User: The target is a FAS1 domain-containing protein from Methanocella, possibly just one domain: MGDVLRPLNEMTASEVLGEEGMFTNFIRALELSGVGDMLEKKGPYTIFAPTDEVFNEYTMGGLAGSAKLEDLLWHFIVPGKYTYEDLHRLHLLKTVGGYLLRIEAHDGIRVNGADIAKPDIPYNKGVIHEITKAEGP
The starting nanobody, numbered sequentially, is: QVQLVESGGGLVQAGGSLRLSCAASGSTDSILPRGWYRQAPGKQRELVAAIFSNGDTNYADSVKGRFTLSRDNAKNTVYLQMNSLKPEDTAVYYCNVLGKEWYWGQGTQVTVSS

Co-folded model of the target and the binder:
């Protein structure tokens, strides 16, 4: 045992996500943009953290080459704390950047077409829902 | 800020190969997402290939299997190896990097004759 175990609700979003290895590009973007620091100053937030596959696909989309990195990241971050249970009762959420997230609750929850793979992960300023590329239609 | 210099373009016969280079200066302690885009006359600029901070690569369907993206972190340079070139690959090729903003190079012409 070389590491100090910390409760997730005492860790930053980047620290929580960094333990899994699937969010490398999102974490790097949070650091480069300064959004990671901004998340620590205010809250609470709900973060829909994209896997590298989802994030890479997003950056190659229609926003690539025209948007600031900070603006891209605010599309994944919602003011307030919304649990997985809360999301079942919603159809839309407005991000910090003013972008609308479409919530589809059927067998599981999709957020703008991405599946929530691991919900309700606490961090020091709110909650993280990990999103992954949707399986099938 | 970040300056990008493309090189390696030129005229080549169909079926030939070229290697494009994109050297970056100025910006980064770490590997930034880098890409190659191309623009043919009268067409919109399109993504060709991208490499991300974790080493993941993405390729346009039209170039998969023919083009290979790689990078040399010590030289802060990204390479695009283009094999089995087709006349349809004729375009100005631009590299870019995603820092706090998108930074673009000046472009290098690739012309593939039939």
């Amino acid at each position: 045992m070389g590491d100090v175990l910390r409760p997730l609700n005492e860790m930053t979003a980047s620290e929580v996500l960094g333990e899994e290895g699937m969010f490398t590009n999102f974490i790097r973007a949070l650091e480069l943009s300064g959004v990671g620091d901004m998340l620590e100053k205010k809250g609470p937030y709900t973060i829909f953290a994209p896997t590298d596959e989802v994030f890479n696909e997003y950056t190659m989309g229609g926003l690539a080459g025209s948007a600031k990195l900070e603006d891209l990241l605010w599309h994944f971050i919602v003011p307030g704390k919304y649990t997985y249970e809360d999301l079942h009762r919603l159809h839309l959420l407005k991000t910090v950047g003013g972008y609308l997230l479409r919530i589809e609750a059927h067998d599981g929850i999709r957020v703008n077409g991405a599946d929530i793979a691991k919900p309700d992960i606490p961090y020091n300023k709110g909650v993280i829902h990990e999103i992954t590329k949707a399986e099938g239609p | 800020q970040v300056q990008l210099v493309e090189s390696g373009g030129g005229l080549v016969q169909a079926g030939g190969s070229l290697r494009l280079s994109c050297a970056a200066s100025g910006s980064t302690d770490s590997i930034l997402p880098r890409g190659w885009y191309r623009q043919a006359p009268g067409k919109q600029r399109e993504l060709v290939a991208a490499i991300f901070s974790n080493g993941d690569t993405n390729y346009a369907d039209s170039v998969k299997g023919r083009f290979t993206l790689s990078r040399d972190n010590a030289k802060n340079t990204v390479y695009l190896q283009m094999n089995s070139l087709k006349p349809e690959d004729t375009a100005v090729y631009y590299c870019n990097v995603l820092g706090k903003e998108w930074y673009w190079g000046q472009g290098t012409q690739v012309t593939v004759s039939s």

Reply: Every structure and outcome here is a prediction, with no measurement behind it.

User: The first candidate swaps S53P and N58F in the binder's CDR2. S53 hydrogen-bonds to target N25, while N58 grazes target N56 and M60. How does it fare?

Reply: It ranks far lower than the start, which remains the reference, and has no reliable placement on the target. Proline lacks serine's hydroxyl and constrains the loop, though either swap could be responsible.

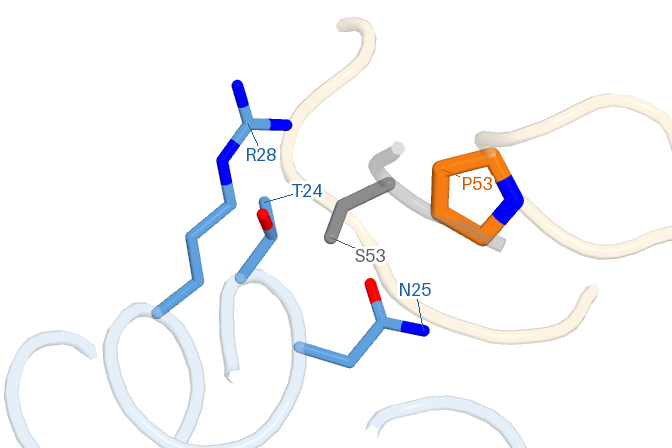
S53P near target T24, N25 and R28, with the old side chain gray, the new one orange and target residues blue. Each close-up shows one of several predicted models, with close polar atoms joined by dashes; the discussion ignores those that don't recur across predictions.

User: What about N54K with W102F? N54 touches target T24 and hydrogen-bonds to D52; W102, in CDR3, lies against target A64 and G65.

Reply: This ranks far lower, with an uncertain pose. Lysine could pair with an aspartate, but may be too long to replace asparagine here.

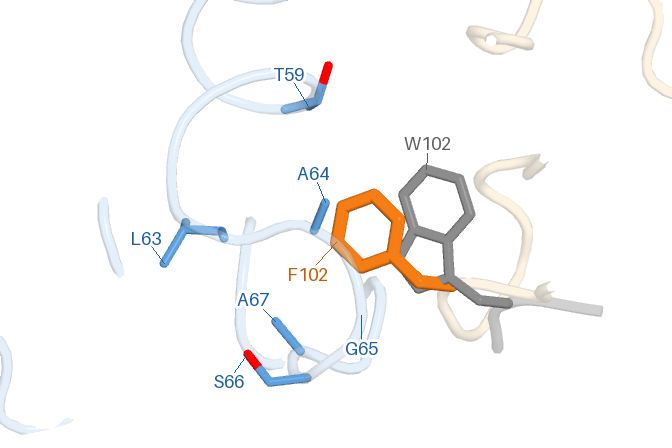
W102F beside target A64, G65 and S66.

User: Next are F52P and L98Y. F52 rests on target N25, N56 and M60, and L98 on target L69.

Reply: The pair ranks far lower and finds no settled position. Proline removes a broad packing surface and may distort CDR2.

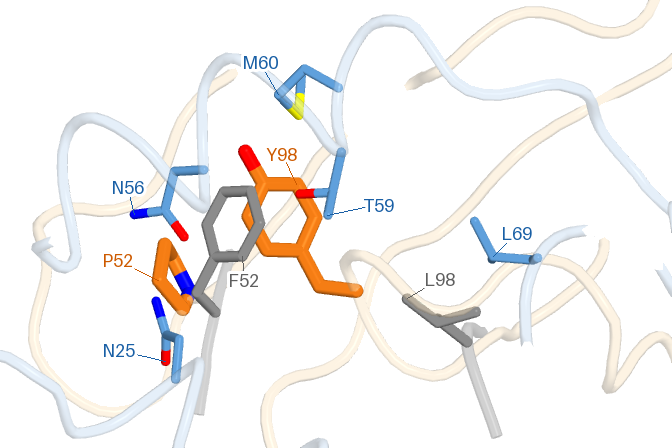
F52P and L98Y with target N25, N56, M60 and L69.

User: And F52T with G99S? F52 has those same contacts, and G99 brushes target L32 and L69.

Reply: It ranks lower, without a dependable pose. Threonine probably covers less of the target than the ring does.

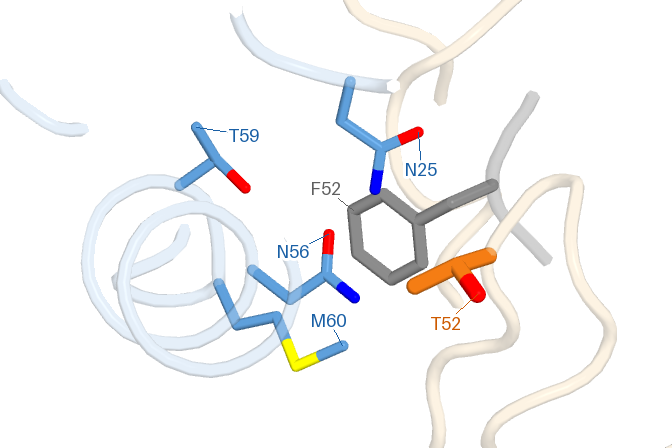
F52T facing target N25, N56 and M60.

User: Suppose F52H replaces that ring, and N58D alters the light contact with target N56 and M60?

Reply: The candidate ranks lower, its placement unclear. Histidine is smaller and more polar than phenylalanine, and the added negative charge may suit this acidic region poorly.

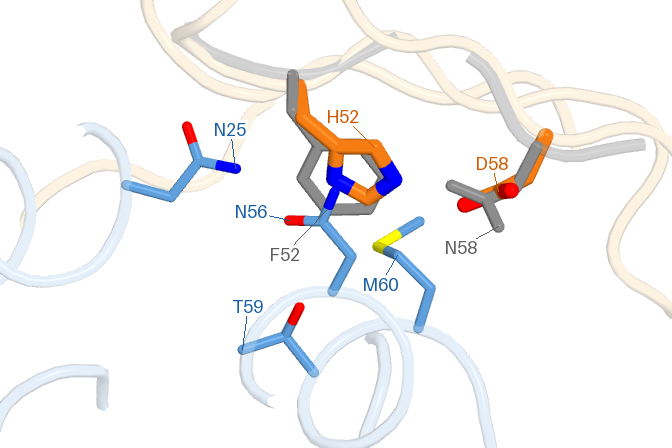
F52H and N58D near target N25, N56 and M60.

User: How about S53F and W102S, changing the hydrogen-bond partner of target N25 and the ring against target A64 and G65?

Reply: This ranks higher and becomes the reference. F53 lies along target N25, R28, A29 and L32, with a backbone hydrogen bond to N25, while S102 makes no lasting contact. As the pose shifts, binder F52 trades M60 for F55, N54 gains a hydrogen bond to N25, and K100 loses its backbone bond to L69. Covering that helix plausibly helps, though neither swap is isolated.

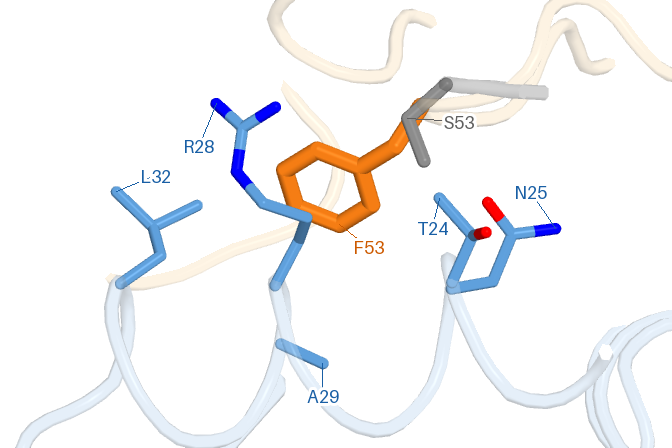
S53F alongside target N25, R28, A29 and L32.

User: From there, what do F52K and D56L do? F52 now touches target F55 and N56, and D56 hydrogen-bonds to target N56.

Reply: They rank far lower, leaving the pose unresolved. Losing both aromatic packing and a polar partner is the likely cost.

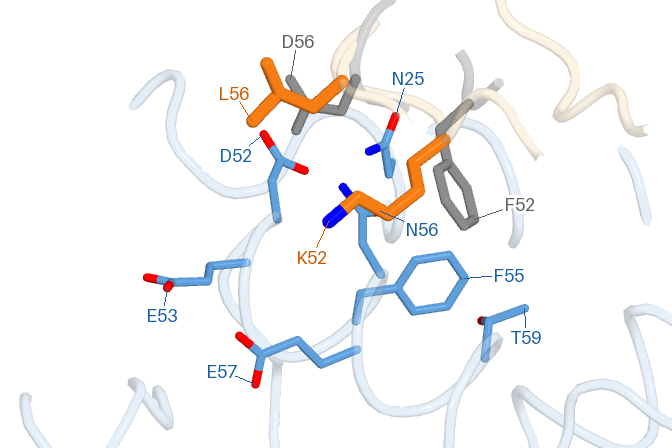
F52K and D56L, overlaid on the reference pose, near target F55 and N56.

User: And L98V with K100Q? Both old residues skim target L32, and L98 also skims L69.

Reply: The result ranks far lower, with no trustworthy placement. Such light contacts do not explain a drop this large.

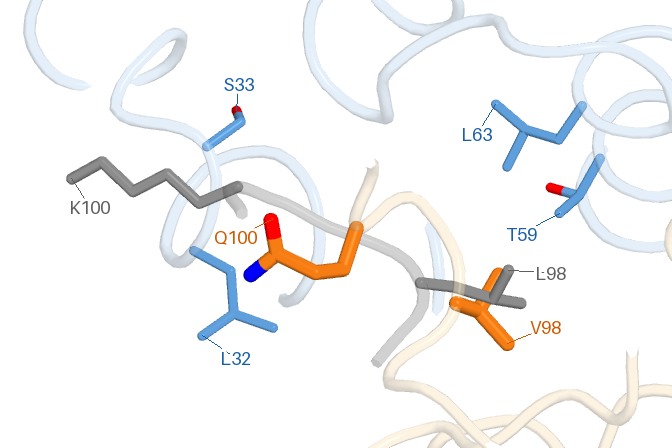
L98V and K100Q near target L32, S33 and T59.

User: What of K100F and S102D? K100 grazes target L32, and S102 has no regular partner.

Reply: They rank about level, so the reference stays. F100 settles against target L32, S33 and L69, and D102 just reaches K68. Either the additions matter little or the swaps offset each other.

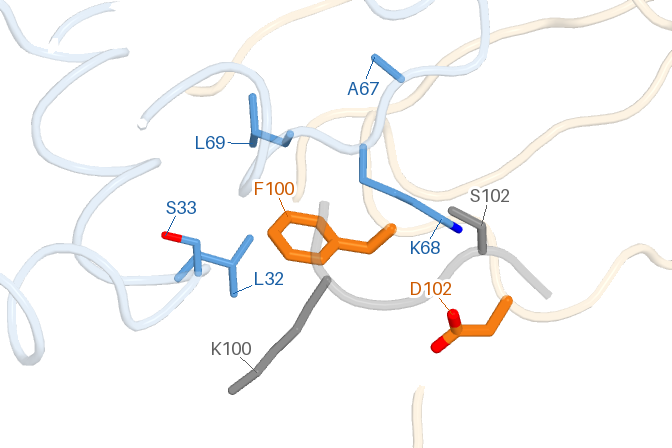
K100F and S102D with target L32, S33, K68 and L69.

User: Next come F52T, at the contact with target F55 and N56, and L98W, where leucine brushes target L32 and L69.

Reply: Together they rank lower. W98 reaches target T59, L69 and L72, but T52 keeps only N56, and binder N54 loses its hydrogen bond and packing with N25. A loosened CDR2 may outweigh the new contacts.

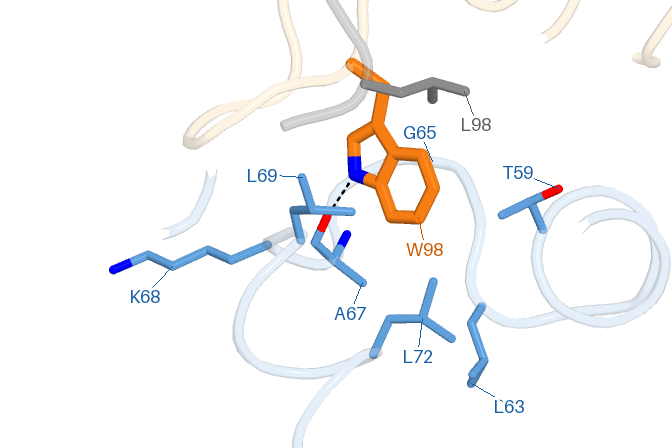
L98W near target T59, L69 and L72.

User: What about L32I in CDR1, with F53L? Binder L32 grazes target L32, and F53 spans target N25, R28, A29 and L32.

Reply: That ranks far lower and yields no clear pose. Leucine may not reproduce the flat ring's fit, or isoleucine's branching may disturb CDR1.

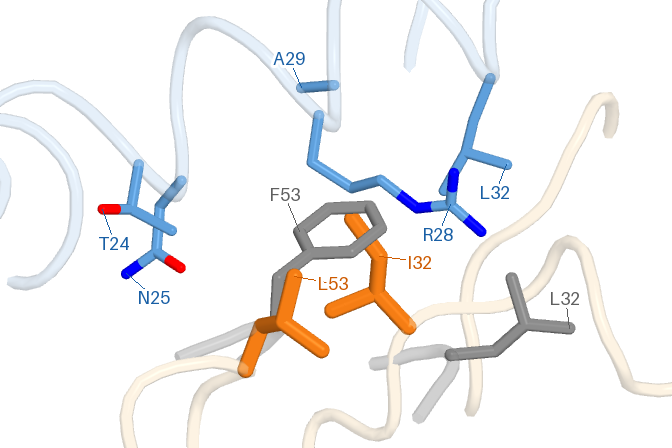
F53L and L32I beside target N25, R28, A29 and L32.

User: And L32I with L98G? Both leucines lightly touch target L32, and L98 also touches L69.

Reply: It too ranks far lower, with doubtful placement. Glycine removes a hydrophobic side chain and may slacken CDR3, but L32I is common to both drops.

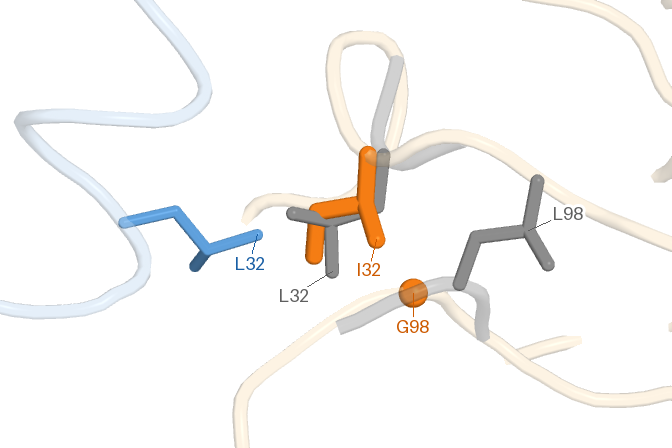
L98G and L32I, overlaid on the reference pose, with target L32.

User: How do F53Y and G99P fare? F53 covers the target's N25 helix, and G99 skims target K68 and L69.

Reply: They rank far lower, and the pose is uncertain. Tyrosine's hydroxyl may be hard to accommodate, or proline may forbid a bend that glycine allows.

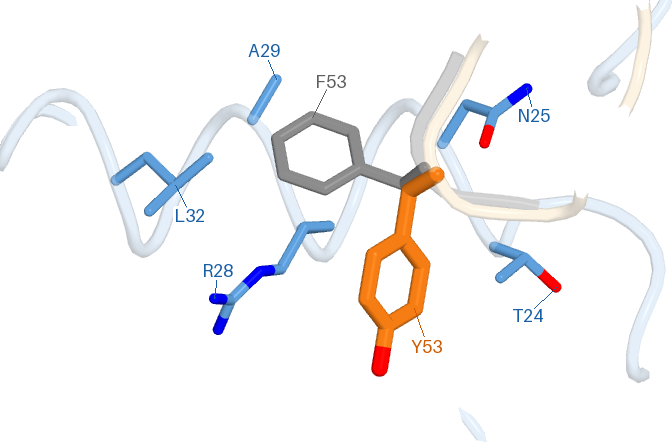
F53Y near target N25, R28, A29 and L32.

User: Now P33L and L98W? P33 sits against target L32, and L98 brushes target L32 and L69.

Reply: This candidate ranks far higher and is the new reference. W98 nestles among target T59, L63, A64, G65, A67, L69 and L72, hydrogen-bonding to A67's backbone, while L33 only grazes T59 and A64. The pose shifts: binder D29 and I31 form backbone hydrogen bonds to R28, and binder L32 meets N25. F52 leaves F55, and F53 leaves N25.

Tryptophan seems to suit this largely nonpolar hollow, offering both bulk and a hydrogen-bond donor. Since it ranks lower alongside F52T, it may need F52, the freedom from removing proline, or both.

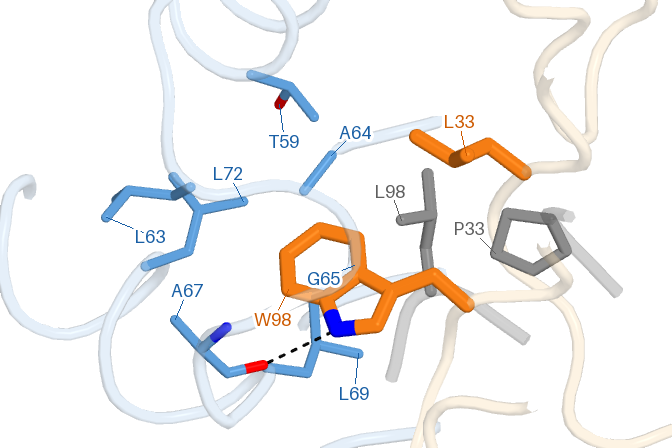
L98W and P33L with target T59, A64, A67, L69 and L72.

User: What about I31V and T57I? I31's backbone bonds to target R28, and T57 has no persistent target contact.

Reply: The pair ranks higher and takes over as the reference. V31 keeps the bond and I57 stays clear of the target, so the contacts leave the gain unexplained.

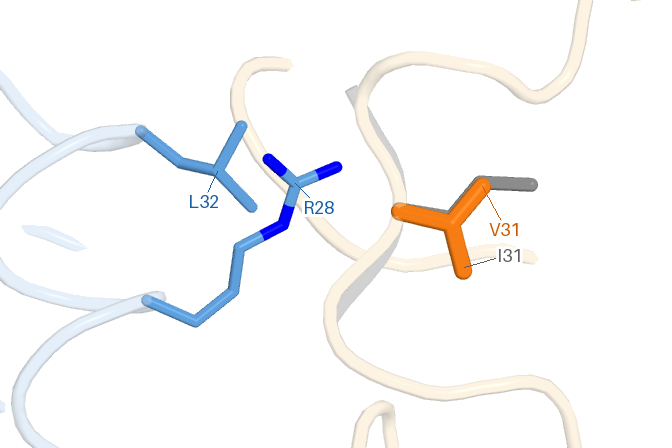
I31V near target R28 and L32.

User: And F53G with Y59V? F53 now rests on target T24 and R28, and Y59 grazes target M60.

Reply: It ranks lower. G53 only brushes N25, V59 still grazes M60, and binder N54 loses its backbone bond to N25. The ring probably both covers the helix and steadies its neighbor.

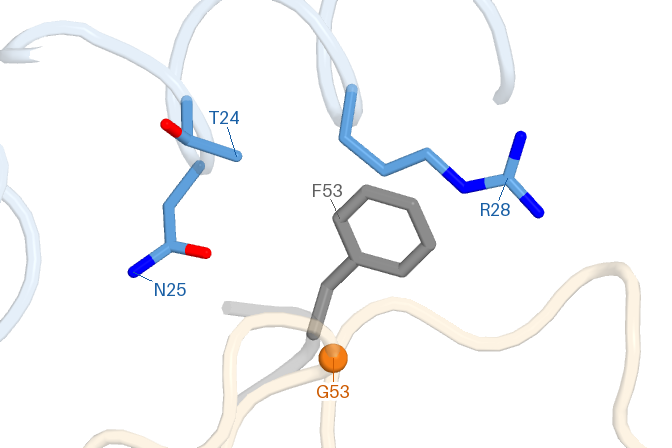
F53G beside target T24, N25 and R28.

User: What do V31M and S102L do? V31's backbone bonds to target R28, and S102 now hydrogen-bonds to the backbone of target G65.

Reply: They rank lower. Both bonds vanish, with M31 just touching target L32 and L102 just touching A67. Binder F52 gains M60, but Y37, W98 and W104 all lose G65. In this pose, leucine may crowd a loop that serine can hydrogen-bond to.

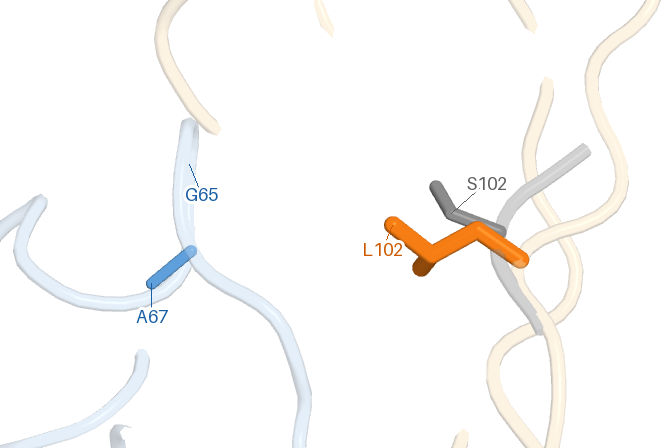
S102L next to target G65 and A67.

User: Which design is best overall, and what does this target want?

Reply: The best carries I31V, P33L, S53F, T57I, L98W and W102S, and ranks far higher than the start, with a confidently predicted interface: QVQLVESGGGLVQAGGSLRLSCAASGSTDSVLLRGWYRQAPGKQRELVAAIFFNGDINYADSVKGRFTLSRDNAKNTVYLQMNSLKPEDTAVYYCNVWGKESYWGQGTQVTVSS

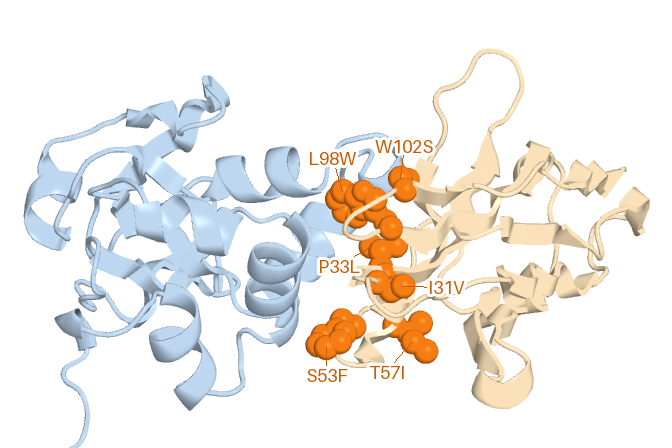
The final complex, with the target pale blue, the binder pale orange and side chains differing from the start as orange spheres.

The predictions favor covering the target's N25 helix with leucine at binder position 32 and phenylalanine at 53, while the backbone at 29 and 31 bonds to target R28. They favor phenylalanine at 52 against target N25, N56 and T59, with polar partners nearby: binder N54 for target N25 and D52, and binder D56 and N58 for target N56.

They also favor tryptophan at 98, accompanied by leucine at 33, to pack on target L69 and L72 and bond to the backbone of A64 and A67. Binder S102 and framework Y37 hydrogen-bond to target G65, with W104 packed against it.

They disfavor replacing F52, F53 or binder L32, shrinking residue 98, and adding proline at 52, 53 or 99. Every swap comes paired with another, so these preferences remain inferences.